The target is the bacterial DNA polymerase beta subunit.

Target sequence: MGAMAFQDVPMAVEISSTLPDNLALERFCRRHHIVRLSVFGSAAREEIQPQSDVDFLVEYEAGHRHSLVALQQMEDELSELCGGRKVDLVNPRYLNPRLRDRILAEARLQYAEG

Starting minibinder: MEELAKKLKELVKDDADVDEIFEKFMDMLFEDEEYLDQDEDKAEKIVRLLFKIIEEKKGKEDEGTREIKLNVMRRLVRYFFRQ

Predicted complex (target, then binder):
Amino acid sequence: MGAMAFQDVPMAVEISSTLPDNLALERFCRRHHIVRLSVFGSAAREEIQPQSDVDFLVEYEAGHRHSLVALQQMEDELSELCGGRKVDLVNPRYLNPRLRDRILAEARLQYAEG
Amino acid sequence: MEELAKKLKELVKDDADVDEIFEKFMDMLFEDEEYLDQDEDKAEKIVRLLFKIIEEKKGKEDEGTREIKLNVMRRLVRYFFRQ
């Protein structure tokens, strides 16, 4: 009966469904000038646990910058949208170059403008 | 470590704000391959050194703002040094 952890059981679906829905995420991204937002890490690999952190890759409008303080505020806001989970907003530019391609390949798109 | 401190001080000599300094710092890390294989403890020391140099030149902010900025810097640099 290990099937509860690794098959299409309601519990696994419910954990995945705690990520923000498209409307809430769209409003967040538009408010903060985000053009593309993806999950990577455990969330992208469907290994997320209750209260797991959620790692996001973020791309902003060209020329738009956020202060370090604004980044923390954005993470706090997105955390509320993710059921209180801690979130990290990571610009792909700051990823370790040796790992970047692997991380980008596993990333799952959540929002893109257009 | 002393060589790194000189490089970090050159970054801070500009009139750029803290956010721009951090962006240039990340660029510096990407240009020098010797940083890519360093562990998380070294990353922490580097970030704290940068923050200290920034405060020596620009002054300290209130404790809450300092902690927020330091924590964000640590998180972002961690992804550069990821195991």
């Amino acid at each position: 009966m290990g099937a509860m952890a690794f098959q299409d059981v309601p519990m696994a679906v419910e954990i995945s469904s705690t990520l923000p829905d498209n409307l809430a995420l769209e409003r967040f991204c538009r408010r903060h000038h985000i053009v593309r937002l993806s999950v990577f890490g455990s969330a992208a690999r469907e290994e997320i646990q209750p209260q797991s952190d959620v790692d996001f890759l973020v791309e902003y409008e060209a020329g738009h910058r956020h202060s370090l303080v604004a980044l923390q505020q954005m993470e706090d806001e997105l955390s509320e949208l993710c059921g209180g989970r801690k979130v990290d907003l990571v610009n792909p530019r700051y990823l370790n170059p040796r790992l970047r391609d692997r991380i980008l390949a596993e990333a799952r798109l959540q929002y893109a403008e257009g | 470590m002393e060589e790194l401190a000189k490089k970090l001080k050159e970054l801070v000599k500009d009139d750029a704000d803290v956010d721009e300094i951090f962006e240039k710092f990340m660029d510096m890390l990407f240009e020098d391959e010797e940083y890519l294989d360093q562990d998380e403890d070294k990353a922490e020391k580097i970030v704290r050194l940068l923050f200290k140099i920034i405060e020596e030149k620009k002054g300290k902010e209130d404790e809450g703002t300092r902690e927020i900025k330091l924590n964000v810097m640590r998180r972002l640099v961690r992804y550069f040094f990821r195991q």

All structures and binding outcomes here are computed predictions, not measurements.

The binder's Arg75, in helix 4, hydrogen-bonds to the target's Gln72 and forms salt bridges with its Glu75 and Asp88. Does Arg75 to His give the target a stronger partner than the template, the best design so far? No, a far weaker one is predicted. No reliable binding arrangement emerges, probably because histidine is too short and too rarely charged to engage those carboxylates.

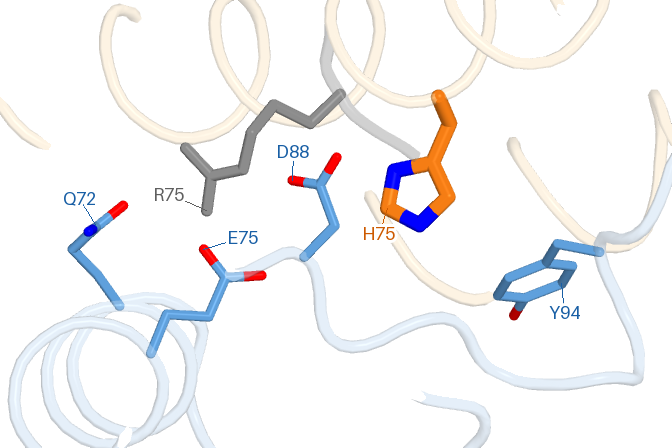
Arg75 to His near Gln72, Glu75 and Asp88, with the old side chain gray, the new one orange and target residues blue. Here and below, any dashes link polar atoms that lie close in one sampled model; the text follows the consensus of the predictions, so the two can differ.

The binder's Val18, in helix 2, grazes the target's Leu68, while Ile68, in helix 4, rests against the target's Val69 and Gln72. Would a variant with Val18 to Met and Ile68 to Leu outcompete the template? No, it is predicted to lose. Leu68 keeps isoleucine's partners, Met18 finds none, and packing on the target's Pro97 and Arg98 diminishes. Neither substitution can be blamed individually.

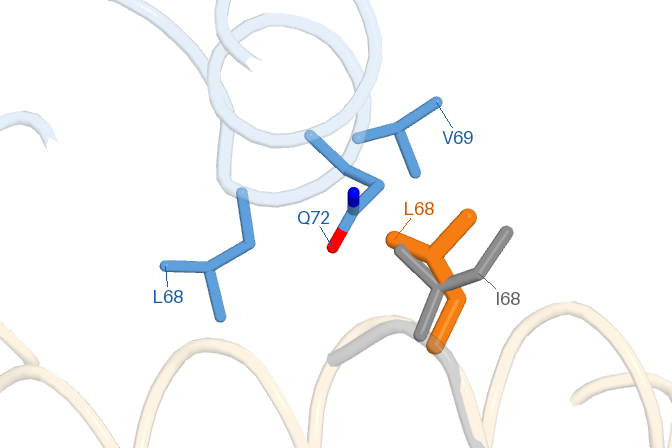
Ile68 to Leu beside the target's Leu68, Val69 and Gln72.

The binder's Asp19, in helix 2, touches the target's Ser67 and hydrogen-bonds to its Leu68 backbone; Val72, in helix 4, meets the target's Leu68, Leu71 and Gln72. Do Asp19 to Leu and Val72 to Met weaken binding? Yes, in the prediction they do. Met72 keeps the same neighbours, but leucine's side chain cannot hydrogen-bond and only skims the target. That loss may contribute, though the substitutions are not separated.

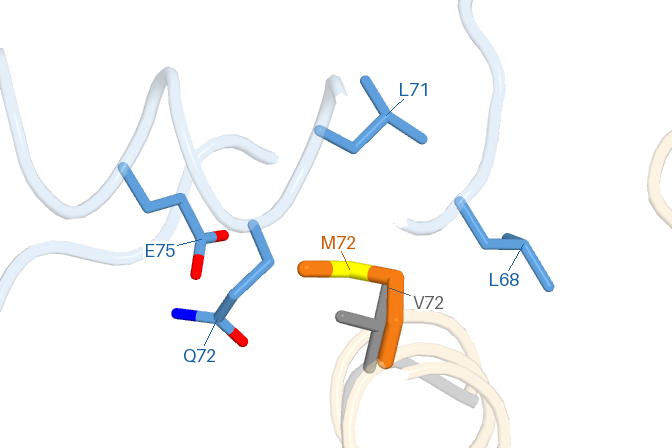
Val72 to Met beside the target's Leu68, Leu71, Gln72 and Glu75.

The binder's Arg82, in its tail, brushes the target's Asn96 and Leu99. Does Arg82 to Tyr reduce affinity? Yes, computed affinity decreases. Tyrosine finds no lasting partner, and the binder shifts, giving up some packing on the target's Pro97 and Arg98. A flexible cation may suit this spot better than a rigid ring.

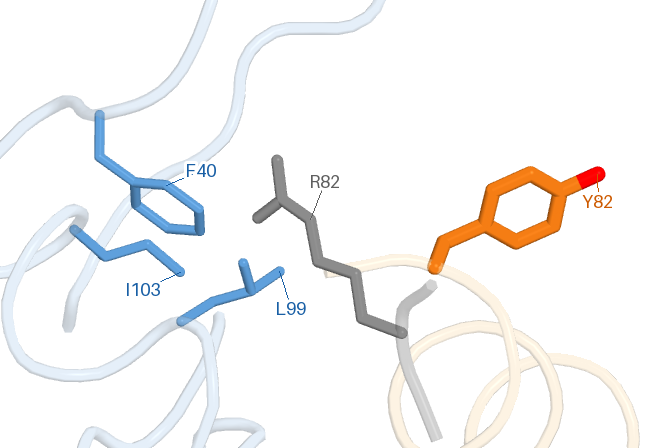
Arg82 to Tyr near the target's Phe40, Leu99 and Ile103.

The binder's Lys69, in helix 4, lies against the target's Leu68 and Val69. Does Lys69 to Leu clear the bar set by the template? No, it is predicted to fall far short. The complex no longer settles convincingly. Greasy neighbours would seem to welcome leucine, so the contacts leave this unexplained.

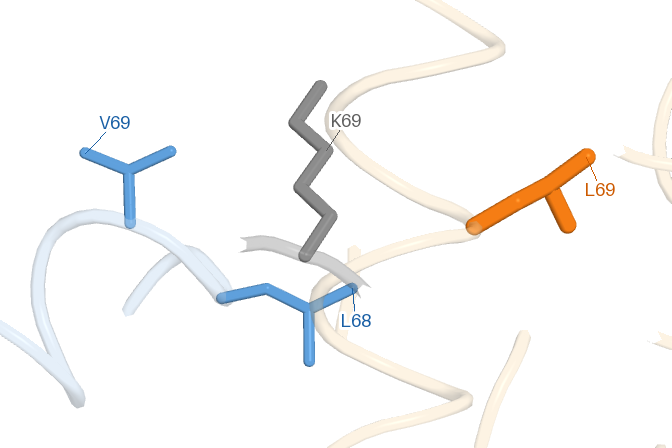
Lys69 to Leu, overlaid on the earlier pose, beside the target's Leu68 and Val69.

The binder's Gln38, in the loop after helix 2, has no regular target contact. Does Gln38 to Pro make a stronger partner? Yes, a stronger one is predicted, and it becomes the template. Proline also stays off the target, but the binder repositions, and its Leu36 backbone and Asp37 gain hydrogen bonds to the target's Asn96. Proline may stiffen the loop in a useful shape.

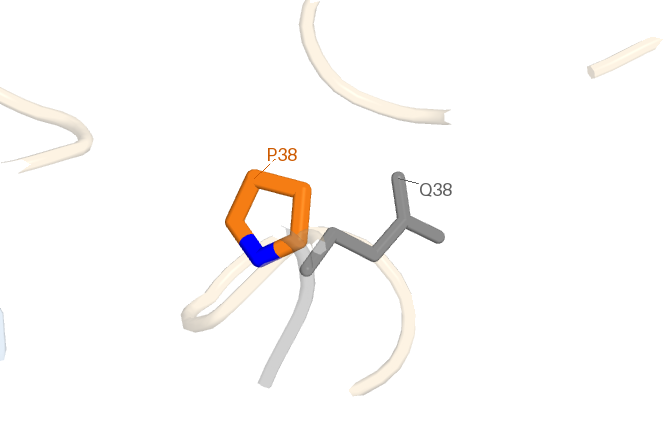
Gln38 to Pro, with no target residue close enough to draw.

In that loop, the binder's Leu36 sits on the target's Pro97 and makes a backbone hydrogen bond to its Asn96. Would Leu36 to Asn outcompete the template? Yes, it is expected to, and it is carried forward. Asparagine keeps the Pro97 contact but loses the bond. The binder's Asp37 now reaches Pro97 too, and its Tyr79 bonds to the target's Asn91 backbone, so the benefit may be indirect.

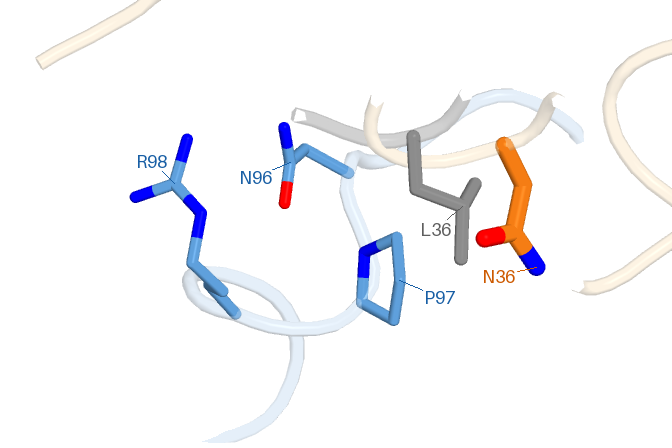
Leu36 to Asn beside the target's Asn96, Pro97 and Arg98.

The binder's Asp27, in helix 2, forms a salt bridge with the target's Arg93 and a hydrogen bond with its Tyr94. Does Asp27 to Glu weaken binding? Yes, modelled binding weakens sharply. Glutamate loses both interactions and merely grazes Tyr94. The charge is unchanged, so the extra length probably fits this particular template poorly.

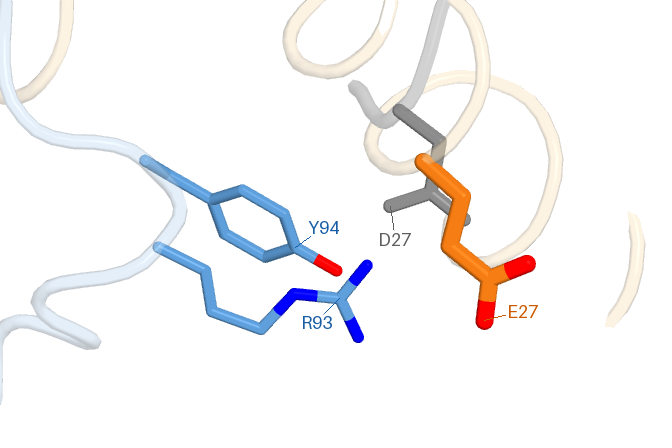
Asp27 to Glu beside the target's Arg93 and Tyr94.

The binder's Asn36 rests on the target's Pro97. Does Asn36 to Ser reduce affinity? Yes, predicted affinity drops steeply. Serine still touches Pro97, and the binder's Arg74 even regains a hydrogen bond to the target's Gln72, so the contacts do not account for the drop.

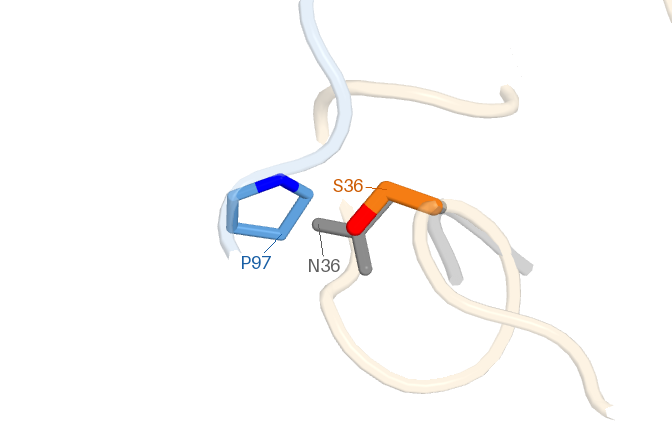
Asn36 to Ser beside the target's Pro97.

The binder's Phe30, in helix 2, now leans on the target's Tyr94. Is Phe30 to Gly at least as good as the template? Yes, it is predicted to surpass it, and takes its place. Glycine hardly reaches the target's Pro97, but the binder shifts and the backbone of its Tyr35 and Asn36 gains hydrogen bonds to the target's Asn96–Arg98 stretch. Removing the ring plausibly lets the loop settle there.

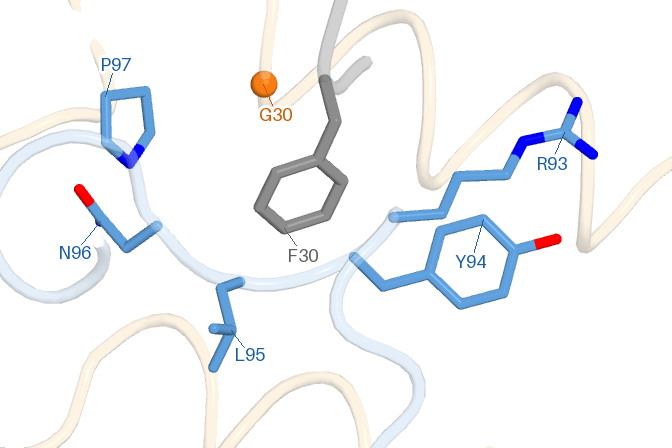
Phe30 to Gly beside the target's Arg93 through Pro97.

In helix 4, the binder's Asn71 has no stable partner, while Met73 touches the target's Leu68. Do Asn71 to Gln and Met73 to Arg yield a stronger partner? Yes, the modelled partner is stronger, and both substitutions join the template. As the binder shifts, Gln71 lies against the target's Leu68 and hydrogen-bonds to its backbone, while Arg73 makes no steady contact. Glutamine's reach may help, but the credit cannot be divided.

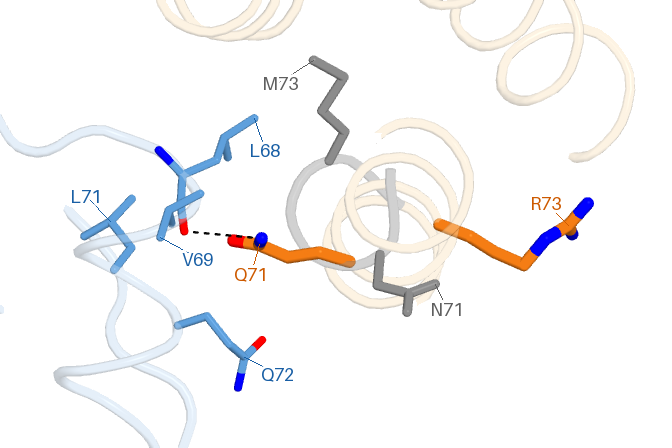
Asn71 to Gln and Met73 to Arg near the target's Leu68, Val69, Leu71 and Gln72.

The binder's Gly64, early in helix 4, does not engage the target. Would Gly64 to Lys outcompete the template? Probably not; they are predicted to be evenly matched, and the template stays. Lysine also finds no partner, and the binder's Ile68 slips off the target's Leu68 at no evident cost.

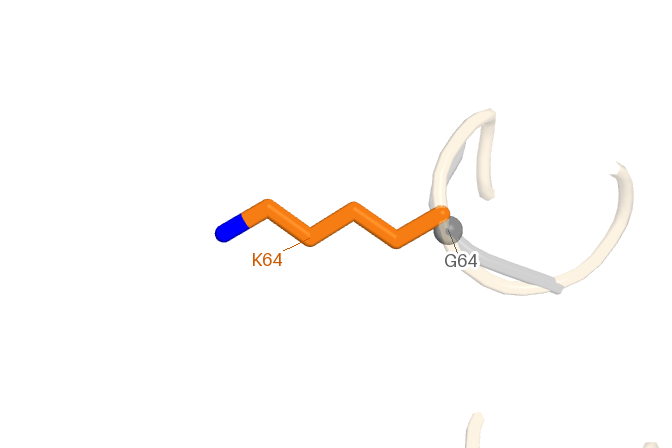
Gly64 to Lys, with no target residue close enough to draw.

The binder's Tyr79, in helix 4, nestles against the target's Leu95 and Asn96, with a backbone hydrogen bond to the latter. Does Tyr79 to Ile weaken binding? Yes, severely, according to the prediction. Isoleucine only brushes the target's Tyr94, and the binder's Asn36 loses its backbone bonds to Asn96 and Arg98. A short, branched side chain probably cannot replace the ring that seats this region.

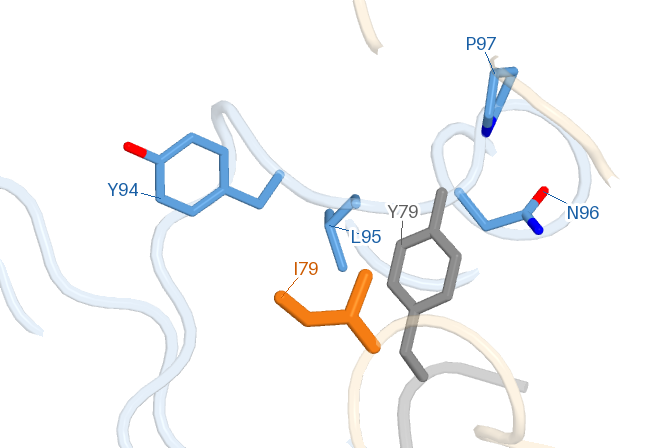
Tyr79 to Ile beside the target's Tyr94 through Pro97.

The binder's Asp27 still pairs with the target's Arg93, and Gly64 remains unengaged. Do Asp27 to Glu and Gly64 to Lys together reduce affinity? No, computed affinity looks steady, and the template is retained. This time glutamate keeps the salt bridge, while lysine stays clear of the target. Since Lys64 alone was neutral, the intervening shifts have probably made the longer acid tolerable.

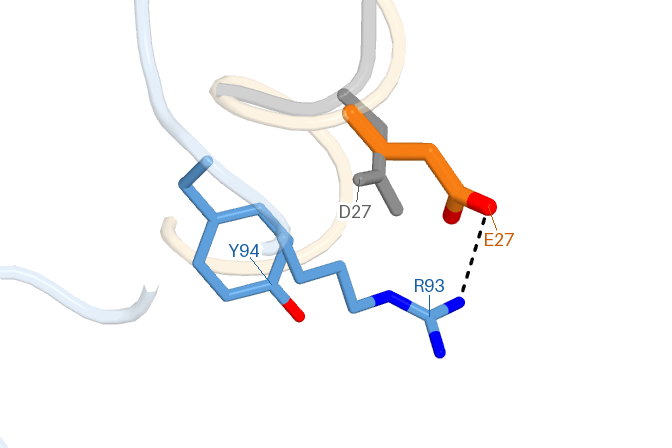
Asp27 to Glu beside the target's Arg93 and Tyr94.

Neither the binder's Ala43, in helix 3, nor its Lys60, in the following loop, holds on to the target. Does a variant with Ala43 to Phe and Lys60 to Pro measure up to the template? No, it is predicted to fall short. Both new residues stay off the target, yet the binder's Arg74 and Arg78 lose salt bridges to the target's Glu75 and Asp53, respectively. Either substitution might disturb how helix 4 sits.

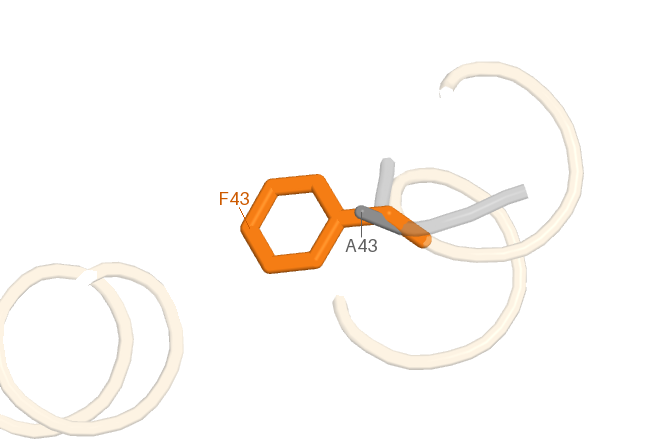
Ala43 to Phe, with no target residue close enough to draw.

The binder's Asp19 still contacts the target's Ser67 and Leu68 backbone, while Arg74, in helix 4, bonds to the target's Gln72 and pairs with its Glu75. Do Asp19 to Gln and Arg74 to Asp give a stronger partner? No, a much weaker one is predicted. Gln19 keeps the old contacts and adds a bond to the target's His66 backbone, but Asp74 disengages. Charge reversal near Glu75 is the likelier cause, though it was not tested alone.

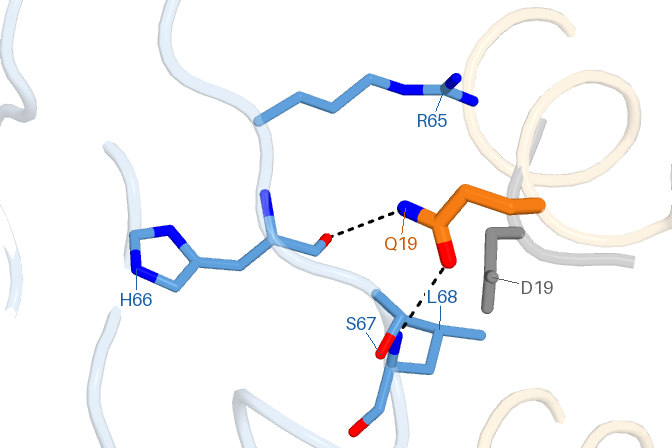
Asp19 to Gln beside the target's Arg65, His66, Ser67 and Leu68.

The best design carries Phe30 to Gly, Leu36 to Asn, Gln38 to Pro, Asn71 to Gln and Met73 to Arg, and is predicted to bind far better than the starting minibinder.

Final sequence: MEELAKKLKELVKDDADVDEIFEKFMDMLGEDEEYNDPDEDKAEKIVRLLFKIIEEKKGKEDEGTREIKLQVRRRLVRYFFRQ

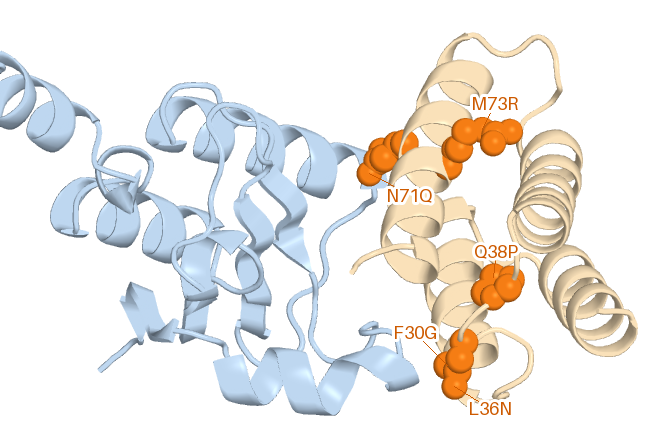
The final complex, with the target pale blue, the binder pale orange and substituted side chains as orange spheres.

The predictions favor a positively charged helix 4 and tail: the binder's Arg74 and Arg75 meet the target's Glu75, Arg78 meets Asp53 and Asp88, and Arg82 meets Asp55 and Asp88. Helix 2 supplies acids, with Glu23 facing the target's Arg65 and Asp27, or glutamate in the final setting, facing its Arg93.

Around the target's Leu68, they favor packing from the binder's Phe22, Ile68 and Gln71, with Asp19 and Gln71 hydrogen-bonding to that leucine's backbone. Along the target's Leu95–Arg98 stretch, they favor the binder's aromatic Tyr79 and a close-fitting loop, supported by Gly30, Asn36 and Pro38.

The modelled results argue against replacing the binder's interface arginines or Tyr79, putting serine at 36 or leucine at 69, and assuming that positions away from the target can always be changed freely.